Student: The target is a peptidylprolyl isomerase, or possibly one domain of it, and the binder is a minibinder of 82 residues.

Target sequence: MKQLATTLLLLIFGVFFMQTQAQNPTINIEGTSASIVSKLGKSLVLTDQQQPKLLTLVTNYLQQKSNIQALKGSNEKAYQTKLNSMQNGLNNKLKALLGTEQFNNYLSLKPAAPDATNVLTYLYY

Starting binder: DLELLRFFLRQFEEIRRNLERGIRRYQRMMREADAAGGEGMATYQAALRGEVQLQIRLEIAEEAEREARRYIREEEAELANQ

Predicted complex (target, then binder):
């Protein structure tokens, strides 16, 4: 019984300490967004009016993703649920910004698997 | 002692329920901020960070509940054997 009470108390204290100690790698949101928009601008043949709007959408998306990064590993189900919702929201906003052909091309640019050498990975994974 | 184990289980169950209520509150805040469009962006991001903190705590509370139930089962089995 002492062992269980000690274990439960240690778990409670561990929760509070891990909250202050957990760190996820921070991406350079501005640089990554600029790289993504440059790549998509070429691939989708974006107009001058579309490019700054796309930059805003991508920057907002990456900021949200950075905000949920702590869930990865800590509560994977919650992470995947929220990430899926964010990607659906991004896709809806992209449908509104892009023409139909541009949006279909955007969907086709998804890397087959996460790829550290392809900056577009940050939008699809 | 089974009574103590059951007391801790009830405490963690209540903590879990409080966390679930807080999460639903942040999720409601996010829906309302999203409906406000660009003016709701800062509120949305803050509520999202709030939910993240509660989801992390929720997983740990659920683990604590599972462990408490495991110890209760083990103690009940030990008492049933004598």

Where does the binder sit?

Tutor: Its second helix lies along a mostly helical stretch of the target, from Asn60 to Lys82, while its first helix meets greasy residues near the target's N-terminus. Every structure and binding outcome here is a computed prediction, not a measurement. Residues belong to the binder unless assigned to the target, and each mutant is built on and compared with the incumbent, the best design so far.

Student: Say whether Phe12 to Trp with Gln53 to Tyr raises binding.

Tutor: It doesn't; predicted binding falls, so the start remains the incumbent. Phe12 rests against the target's Leu8 and Ile12, and Gln53 grazes the target's Gln19. Both substitutions add bulk, but the mutant has no reliable pose to show whether either crowds the target.

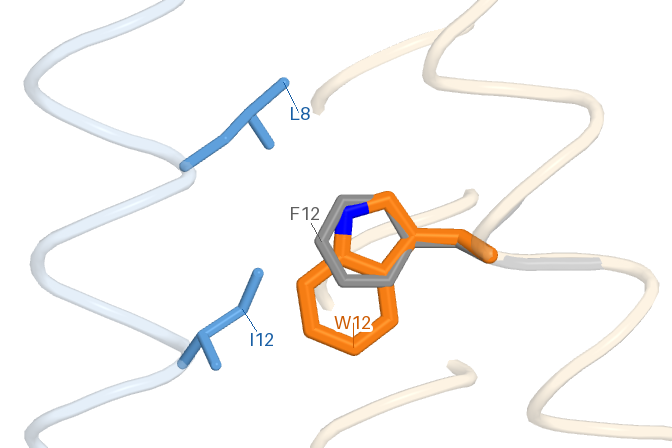
Phe12 to Trp, overlaid on the earlier pose, with the old side chain gray, the new one orange, and target Leu8 and Ile12 blue. Only one of the repeated predictions is pictured each time, with dashes for its possible hydrogen bonds; the text goes by what most predictions agree on, which may be fewer bonds.

Student: Real talk, is Gly38 to Glu with Glu63 to Lys bad news for binding?

Tutor: No, good news: predicted binding rises sharply, and this becomes the incumbent. Gly38 has no steady contact, whereas Glu38 brushes the target's Thr56; position 63 has no steady partner either way. The pose shifts: Gln45 gains a hydrogen bond to the backbone of target Asn60, and Glu51 replaces Leu48 in packing against target Lys82. Replacing glycine may steady the helix, but neither substitution can take sole credit.

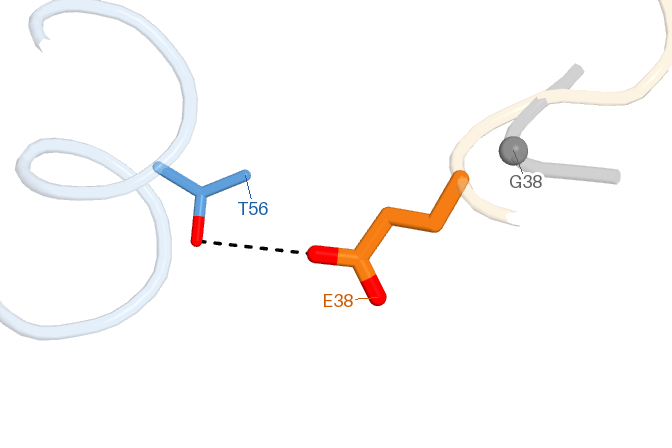
Gly38 to Glu, with target Thr56.

Student: How does Phe12 to Val with Glu51 to Asp look for binding?

Tutor: Poor; modelled binding deteriorates badly, and no dependable pose emerges. In the incumbent, Phe12 touches target Ile12, and Glu51 both lies against target Lys82 and forms a salt bridge with it. Aspartate keeps the charge but may lack the reach, though valine could also contribute.

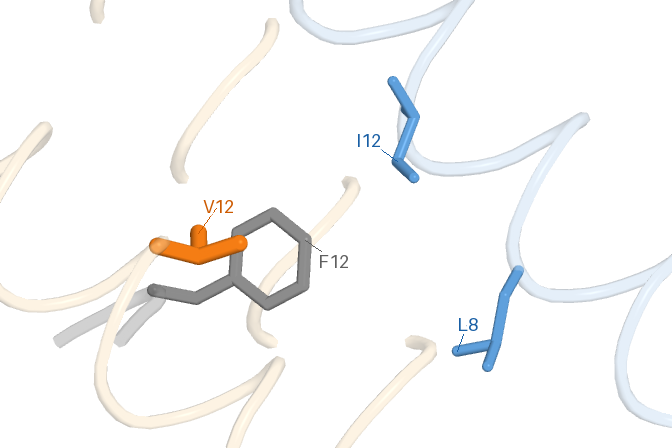
Phe12 to Val, with target Leu8 and Ile12.

Student: Does Met30 to Gln with Glu59 to His leave binding unchanged?

Tutor: No, predicted binding goes up greatly, and both substitutions join the incumbent. Met30 only grazes target Lys82, while the amide of Gln30 hydrogen-bonds to it. His59 keeps glutamate's contact with target Asn75 and adds Ser74 in the same loop, perhaps because a ring offers a broader face. Met41 also gains packing against target Thr56, and Gln45 a further hydrogen bond to target Asn60. Either substitution could drive the gain.

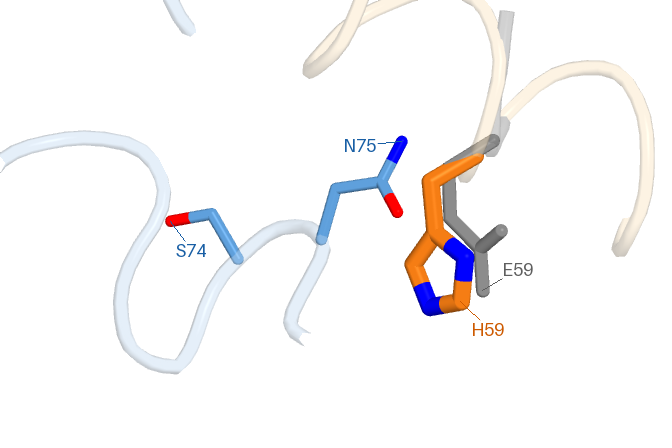
Glu59 to His, with target Ser74 and Asn75.

Student: Is the mutant with Tyr44 to Trp and Leu48 to Arg worse at binding than the incumbent?

Tutor: Yes, it is predicted to be far worse. Tyr44 lies against target Gln64, and Leu48 nestles among the target's Gln64, Asn67 and Ile68. A larger ring and a long, charged side chain may not fit there, but the mutant cannot be placed with confidence.

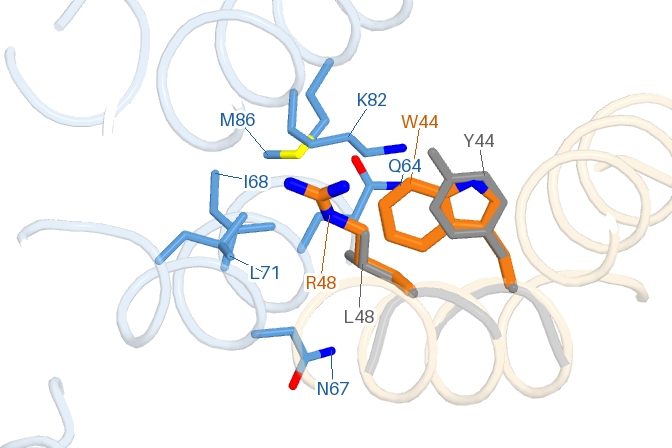
Leu48 to Arg and Tyr44 to Trp, overlaid on the earlier pose, with target Gln64, Asn67, Ile68 and Lys82.

Student: Tell me whether Arg49 to Thr with Ile56 to Trp affects binding.

Tutor: It seems to: computed binding weakens greatly, with no trustworthy pose. The incumbent's Arg49 runs along target Asn67, and Ile56 sits against target Ala70 and Ser74. Threonine may be too short, or tryptophan too bulky.

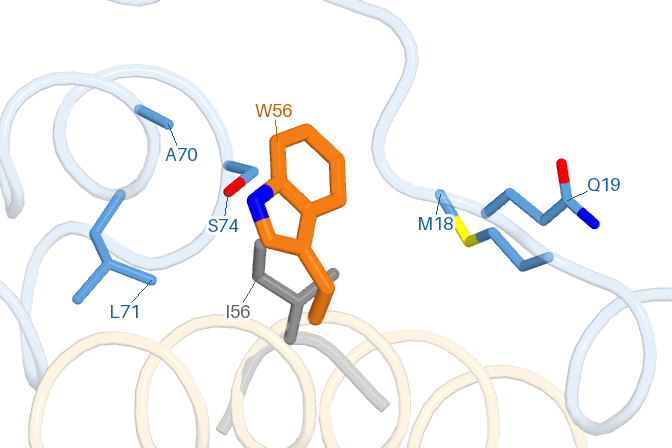
Ile56 to Trp, with target Met18, Ala70, Leu71 and Ser74.

Student: Say whether Leu4 to Lys with Tyr44 to Leu raises binding.

Tutor: It doesn't; predicted binding is about flat, so the incumbent stays. Position 4 has no steady contact before or after. Leu44 covers target Gln64 as tyrosine does, suggesting the ring is dispensable. Met41 loses target Thr56 and Gln45 loses a hydrogen bond to target Asn60, at no apparent net cost.

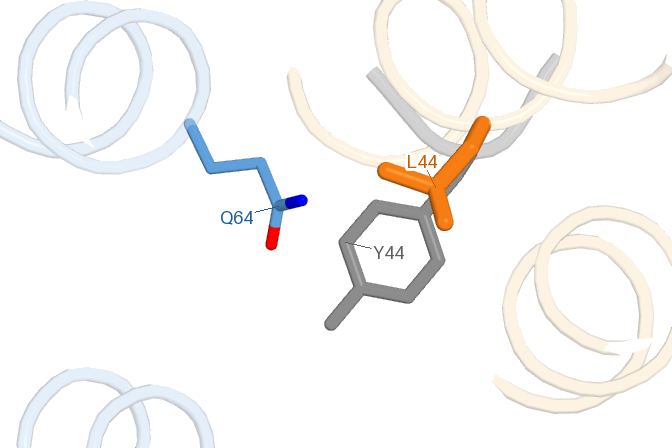
Tyr44 to Leu, with target Gln64.

Student: Is Phe8 to Met with Gln55 to His bad news for binding?

Tutor: Yes, binding is expected to suffer. Phe8 skims target Leu9, while Met8 settles against target Leu9 and Leu10. His55 keeps glutamine's backbone hydrogen bond with target Asn75 and its contact with target Ala78. Ile56 loses target Ala70, but otherwise the contacts offer little explanation.

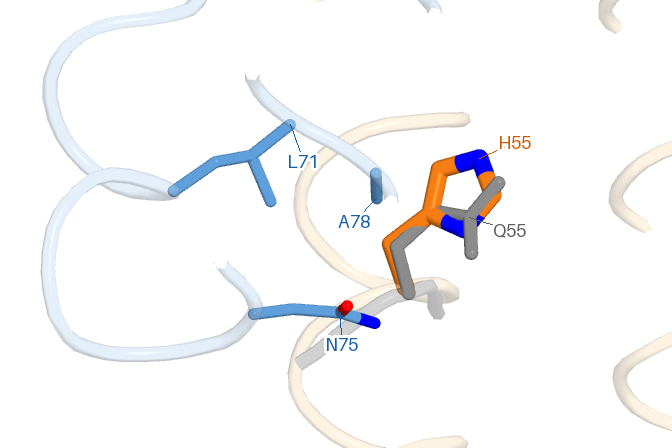
Gln55 to His, with target Leu71, Asn75 and Ala78.

Student: How does Phe12 to Tyr with Arg49 to Tyr look?

Tutor: Poor; predicted binding deteriorates steeply. Position 12 trades a faint touch on target Ile12 for packing against target Phe13, while position 49 lets go of target Asn67. Glu38 also loses target Thr56, and Gln45 its hydrogen bonds to target Asn60. The new contact apparently cannot offset a loosened second helix.

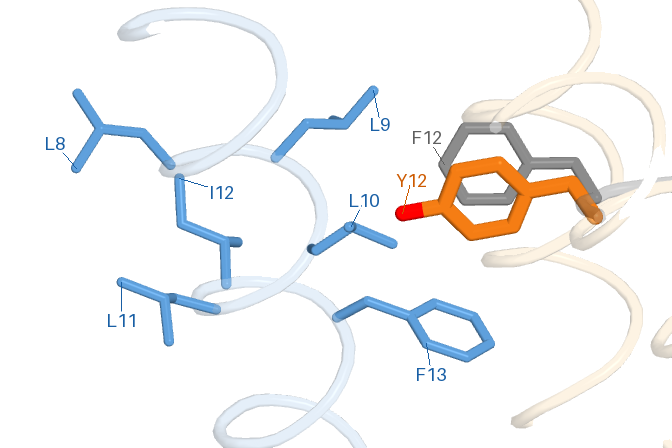
Phe12 to Tyr, with target residues Leu8 through Phe13.

Student: Does Leu19 to Arg with His59 to Thr leave binding unchanged?

Tutor: No, modelled binding goes far down. Position 19 makes no steady contact in either form, and the smaller Thr59 scarcely reaches target Ser74 and Asn75. Gln55 gains target Leu71 but gives up target Asn75 and Ala78, and Glu38 leaves target Thr56. A poorer hold on the loop is plausible, though arginine might also disturb the binder's fold.

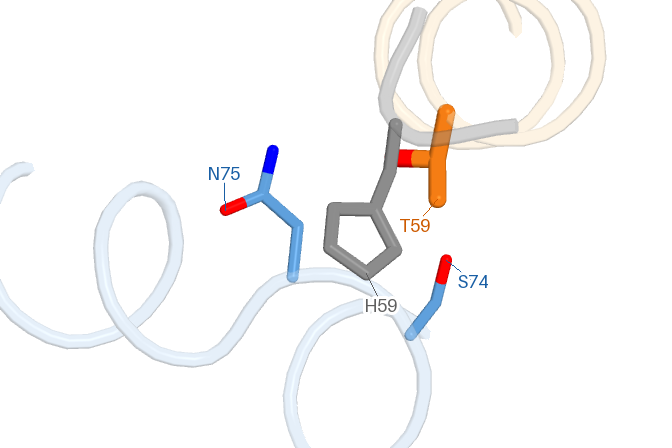
His59 to Thr, with target Ser74 and Asn75.

Student: Is the mutant with Phe8 to Leu and Leu48 to Gln worse than the incumbent?

Tutor: Yes, much worse in predicted binding. Position 8 merely moves its light touch from target Leu9 to target Ala5. Gln48 keeps leucine's neighbours and adds a hydrogen bond to target Asn67, but Gln45 loses its hold on target Gln64 and the backbone of target Asn60. Position 48 may need a nonpolar surface more than an extra hydrogen bond.

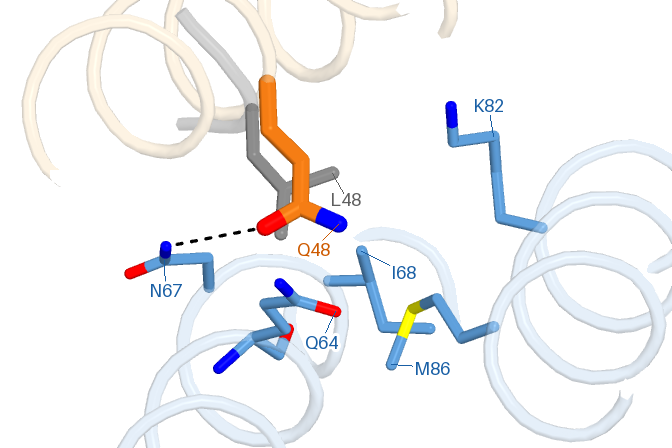
Leu48 to Gln, with target Gln64, Asn67 and Ile68.

Student: Tell me whether Leu48 to Tyr with His59 to Gln affects binding.

Tutor: It seems to: predicted binding weakens severely, and the pose is uncertain. Tyrosine may be too large for leucine's place among target Gln64, Asn67 and Ile68, and glutamine may cover target Ser74 and Asn75 less well than histidine. The two effects cannot be separated.

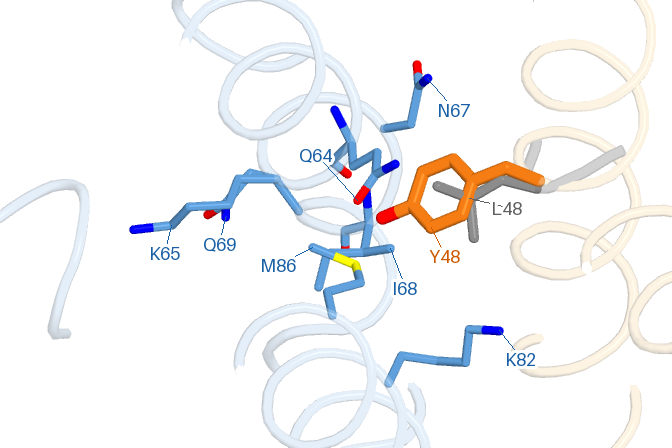
Leu48 to Tyr, overlaid on the earlier pose, with target Gln64, Asn67, Ile68 and Lys82.

Student: Say whether Gln45 to Asp with Val52 to Ser raises binding.

Tutor: It doesn't; it lowers computed binding a great deal. Gln45 hydrogen-bonds to target Asn60 and Asn67 and lies against target Gln63 and Gln64, whereas the shorter Asp45 makes only glancing contacts. Ser52 keeps target Leu71 and bonds to the backbone of target Asn67, but loses valine's contact with target Ile68. Packing by Glu38, Met41 and Glu51 also diminishes, though Leu48 gains target Lys82. Both polar and greasy fit probably suffer.

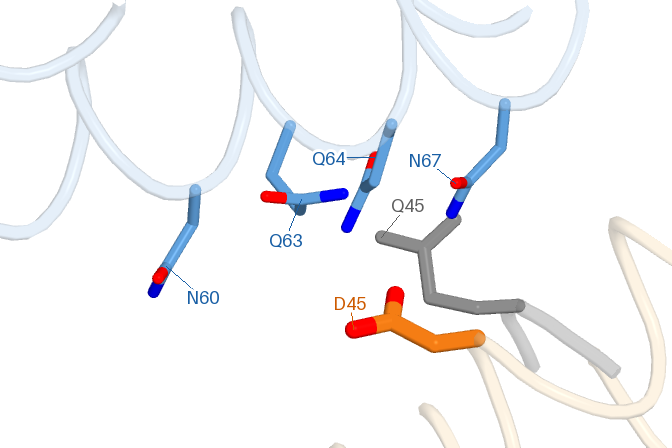
Gln45 to Asp, with target Asn60, Gln63, Gln64 and Asn67.

Student: Real talk, is Phe12 to Ser with Tyr71 to Leu bad news?

Tutor: No, it's neutral news: predicted binding is about the same, and the incumbent stays. Phe12 only brushes target Ile12, and Tyr71 target Leu8; their replacements have no steady contact. These rings look expendable here, which suggests that Arg49 to Tyr mattered in its pairing with Phe12 to Tyr, without proving it.

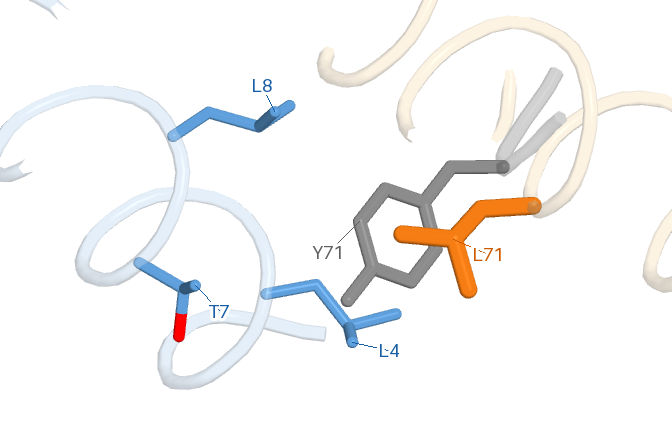
Tyr71 to Leu, with target Leu4, Thr7 and Leu8.

Student: How does Tyr44 to Asn with Arg49 to Val look for binding?

Tutor: Poor; modelled binding drops a long way. Asn44 hardly reaches target Gln64, which tyrosine covers, while Val49 keeps arginine's contact with target Asn67. Leu48 gains target Lys82, and Ile56 loses target Ala70. Thinner packing may contribute, and both new residues are also relatively poor helix formers.

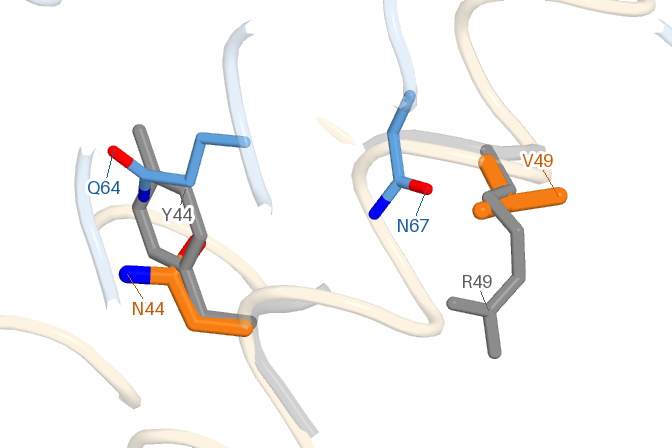
Arg49 to Val and Tyr44 to Asn, with target Gln64 and Asn67.

Student: Does Phe8 to Ile with Ile56 to Trp leave binding unchanged?

Tutor: No, predicted binding goes down sharply. Position 8 loses its faint touch on target Leu9. Trp56 meets target Met18 instead of target Ala70 and Ser74, although His59 gains a hydrogen bond to that serine's backbone. Both mutants carrying Trp56 fare badly, so the spot probably prefers something compact, though neither tests it alone.

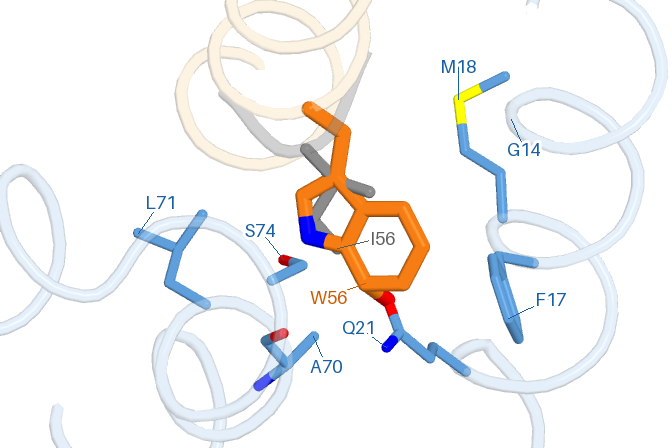
Ile56 to Trp, with target Phe17, Met18, Ala70 and Ser74.

Student: Is the mutant with Val52 to Met and Tyr71 to Phe worse at binding than the incumbent?

Tutor: Yes, far worse by prediction, with no convincing pose. Val52 fits against target Ile68 and Leu71, while the binder's Tyr71 just grazes target Leu8. Since an earlier mutant tolerates losing that tyrosine, the longer methionine is the likelier culprit.

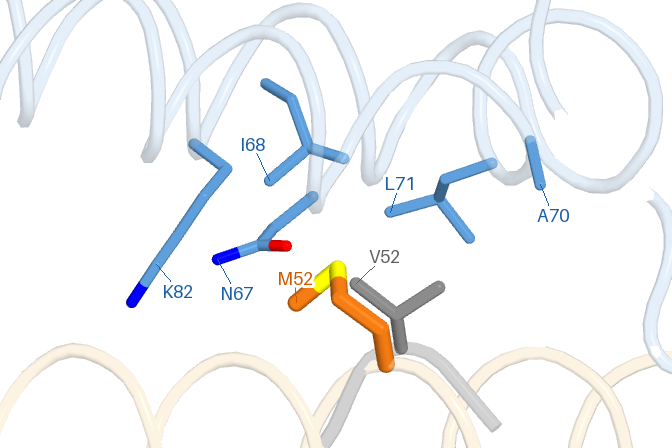
Val52 to Met, with target Asn67, Ile68, Ala70 and Leu71.

Student: Tell me whether Glu38 to Ser with Tyr44 to Ser affects binding.

Tutor: It seems to: predicted binding weakens. Position 38 loses target Thr56 and position 44 loses target Gln64, presumably because serine is too short. The salt bridge between Asp34 and target Lys93 also disappears.

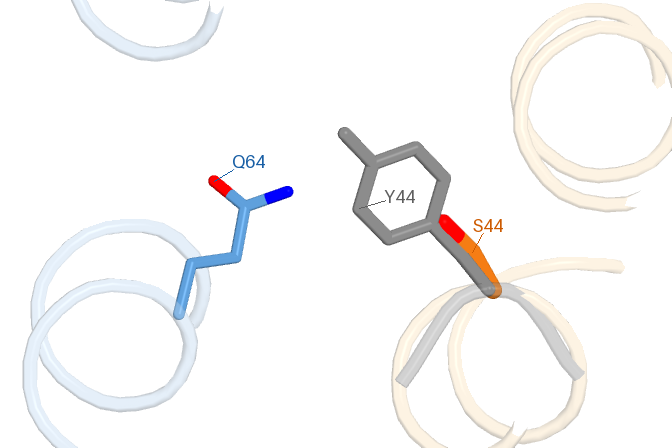
Tyr44 to Ser, with target Gln64.

Student: Say whether Asp34 to Glu with Glu38 to Arg raises binding.

Tutor: It doesn't; it lowers predicted binding. Glu34 keeps aspartate's charge but not its salt bridge to target Lys93, and Arg38 loses glutamate's contact with target Thr56. Met41 and Gln45 shed the same contacts as in the neutral Leu44 mutant, so the losses at 34 and 38 seem the better explanation.

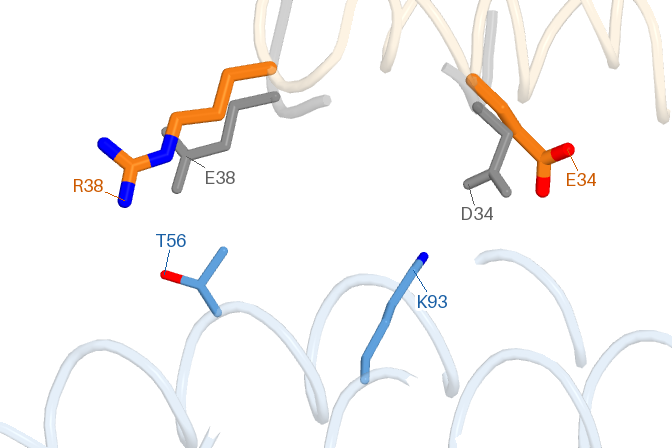
Asp34 to Glu and Glu38 to Arg, with target Thr56 and Lys93.

Student: Which design is best overall?

Tutor: The incumbent carrying Met30 to Gln, Gly38 to Glu, Glu59 to His and Glu63 to Lys. It is predicted to bind far better than the start, with a confidently modelled interface.

Final binder: DLELLRFFLRQFEEIRRNLERGIRRYQRMQREADAAGEEGMATYQAALRGEVQLQIRLHIAEKAEREARRYIREEEAELANQ

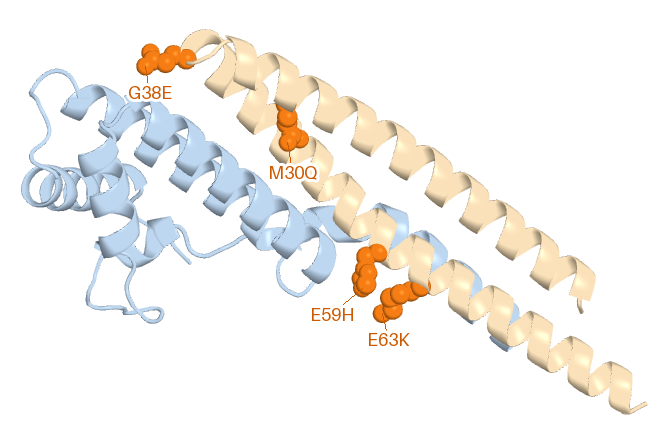
The final complex, with the target pale blue, the binder pale orange, and side chains that differ from the start as orange spheres.

Student: So what does this target want from a binder?

Tutor: The predictions favor a helix with compact, nonpolar side chains at its centre: Leu48, Val52 and Ile56, facing the target's surface around Ile68, Ala70 and Leu71. Beside them, Gln45 supplies an amide long enough to hydrogen-bond with target Asn60 and Asn67. Met41 and Arg49 lay long side chains against those same asparagines, and position 44 covers target Gln64 with either tyrosine or leucine.

Around that centre, they favor polar partners: Gln30 and Glu51 for target Lys82, Asp34 for target Lys93, Glu38 against target Thr56, and Gln55 and the His59 ring at the target's Ser74 and Asn75 loop. Ile15 adds a greasy contact with target Phe16, though no mutant probes it. Binder positions 4, 12 and 71 appear to contribute little.

Because the substitutions come in pairs, advice on any one position is an inference. Still, the predictions argue against bulkier residues at 48, 52 and 56, polar ones at 48 and 52, and small polar ones at 44. They also discourage shortening 45, 51 or 59, or replacing Arg49. Even a swap that keeps the charge or adds a hydrogen bond can come with weaker predicted binding, so length and shape deserve as much care as chemistry.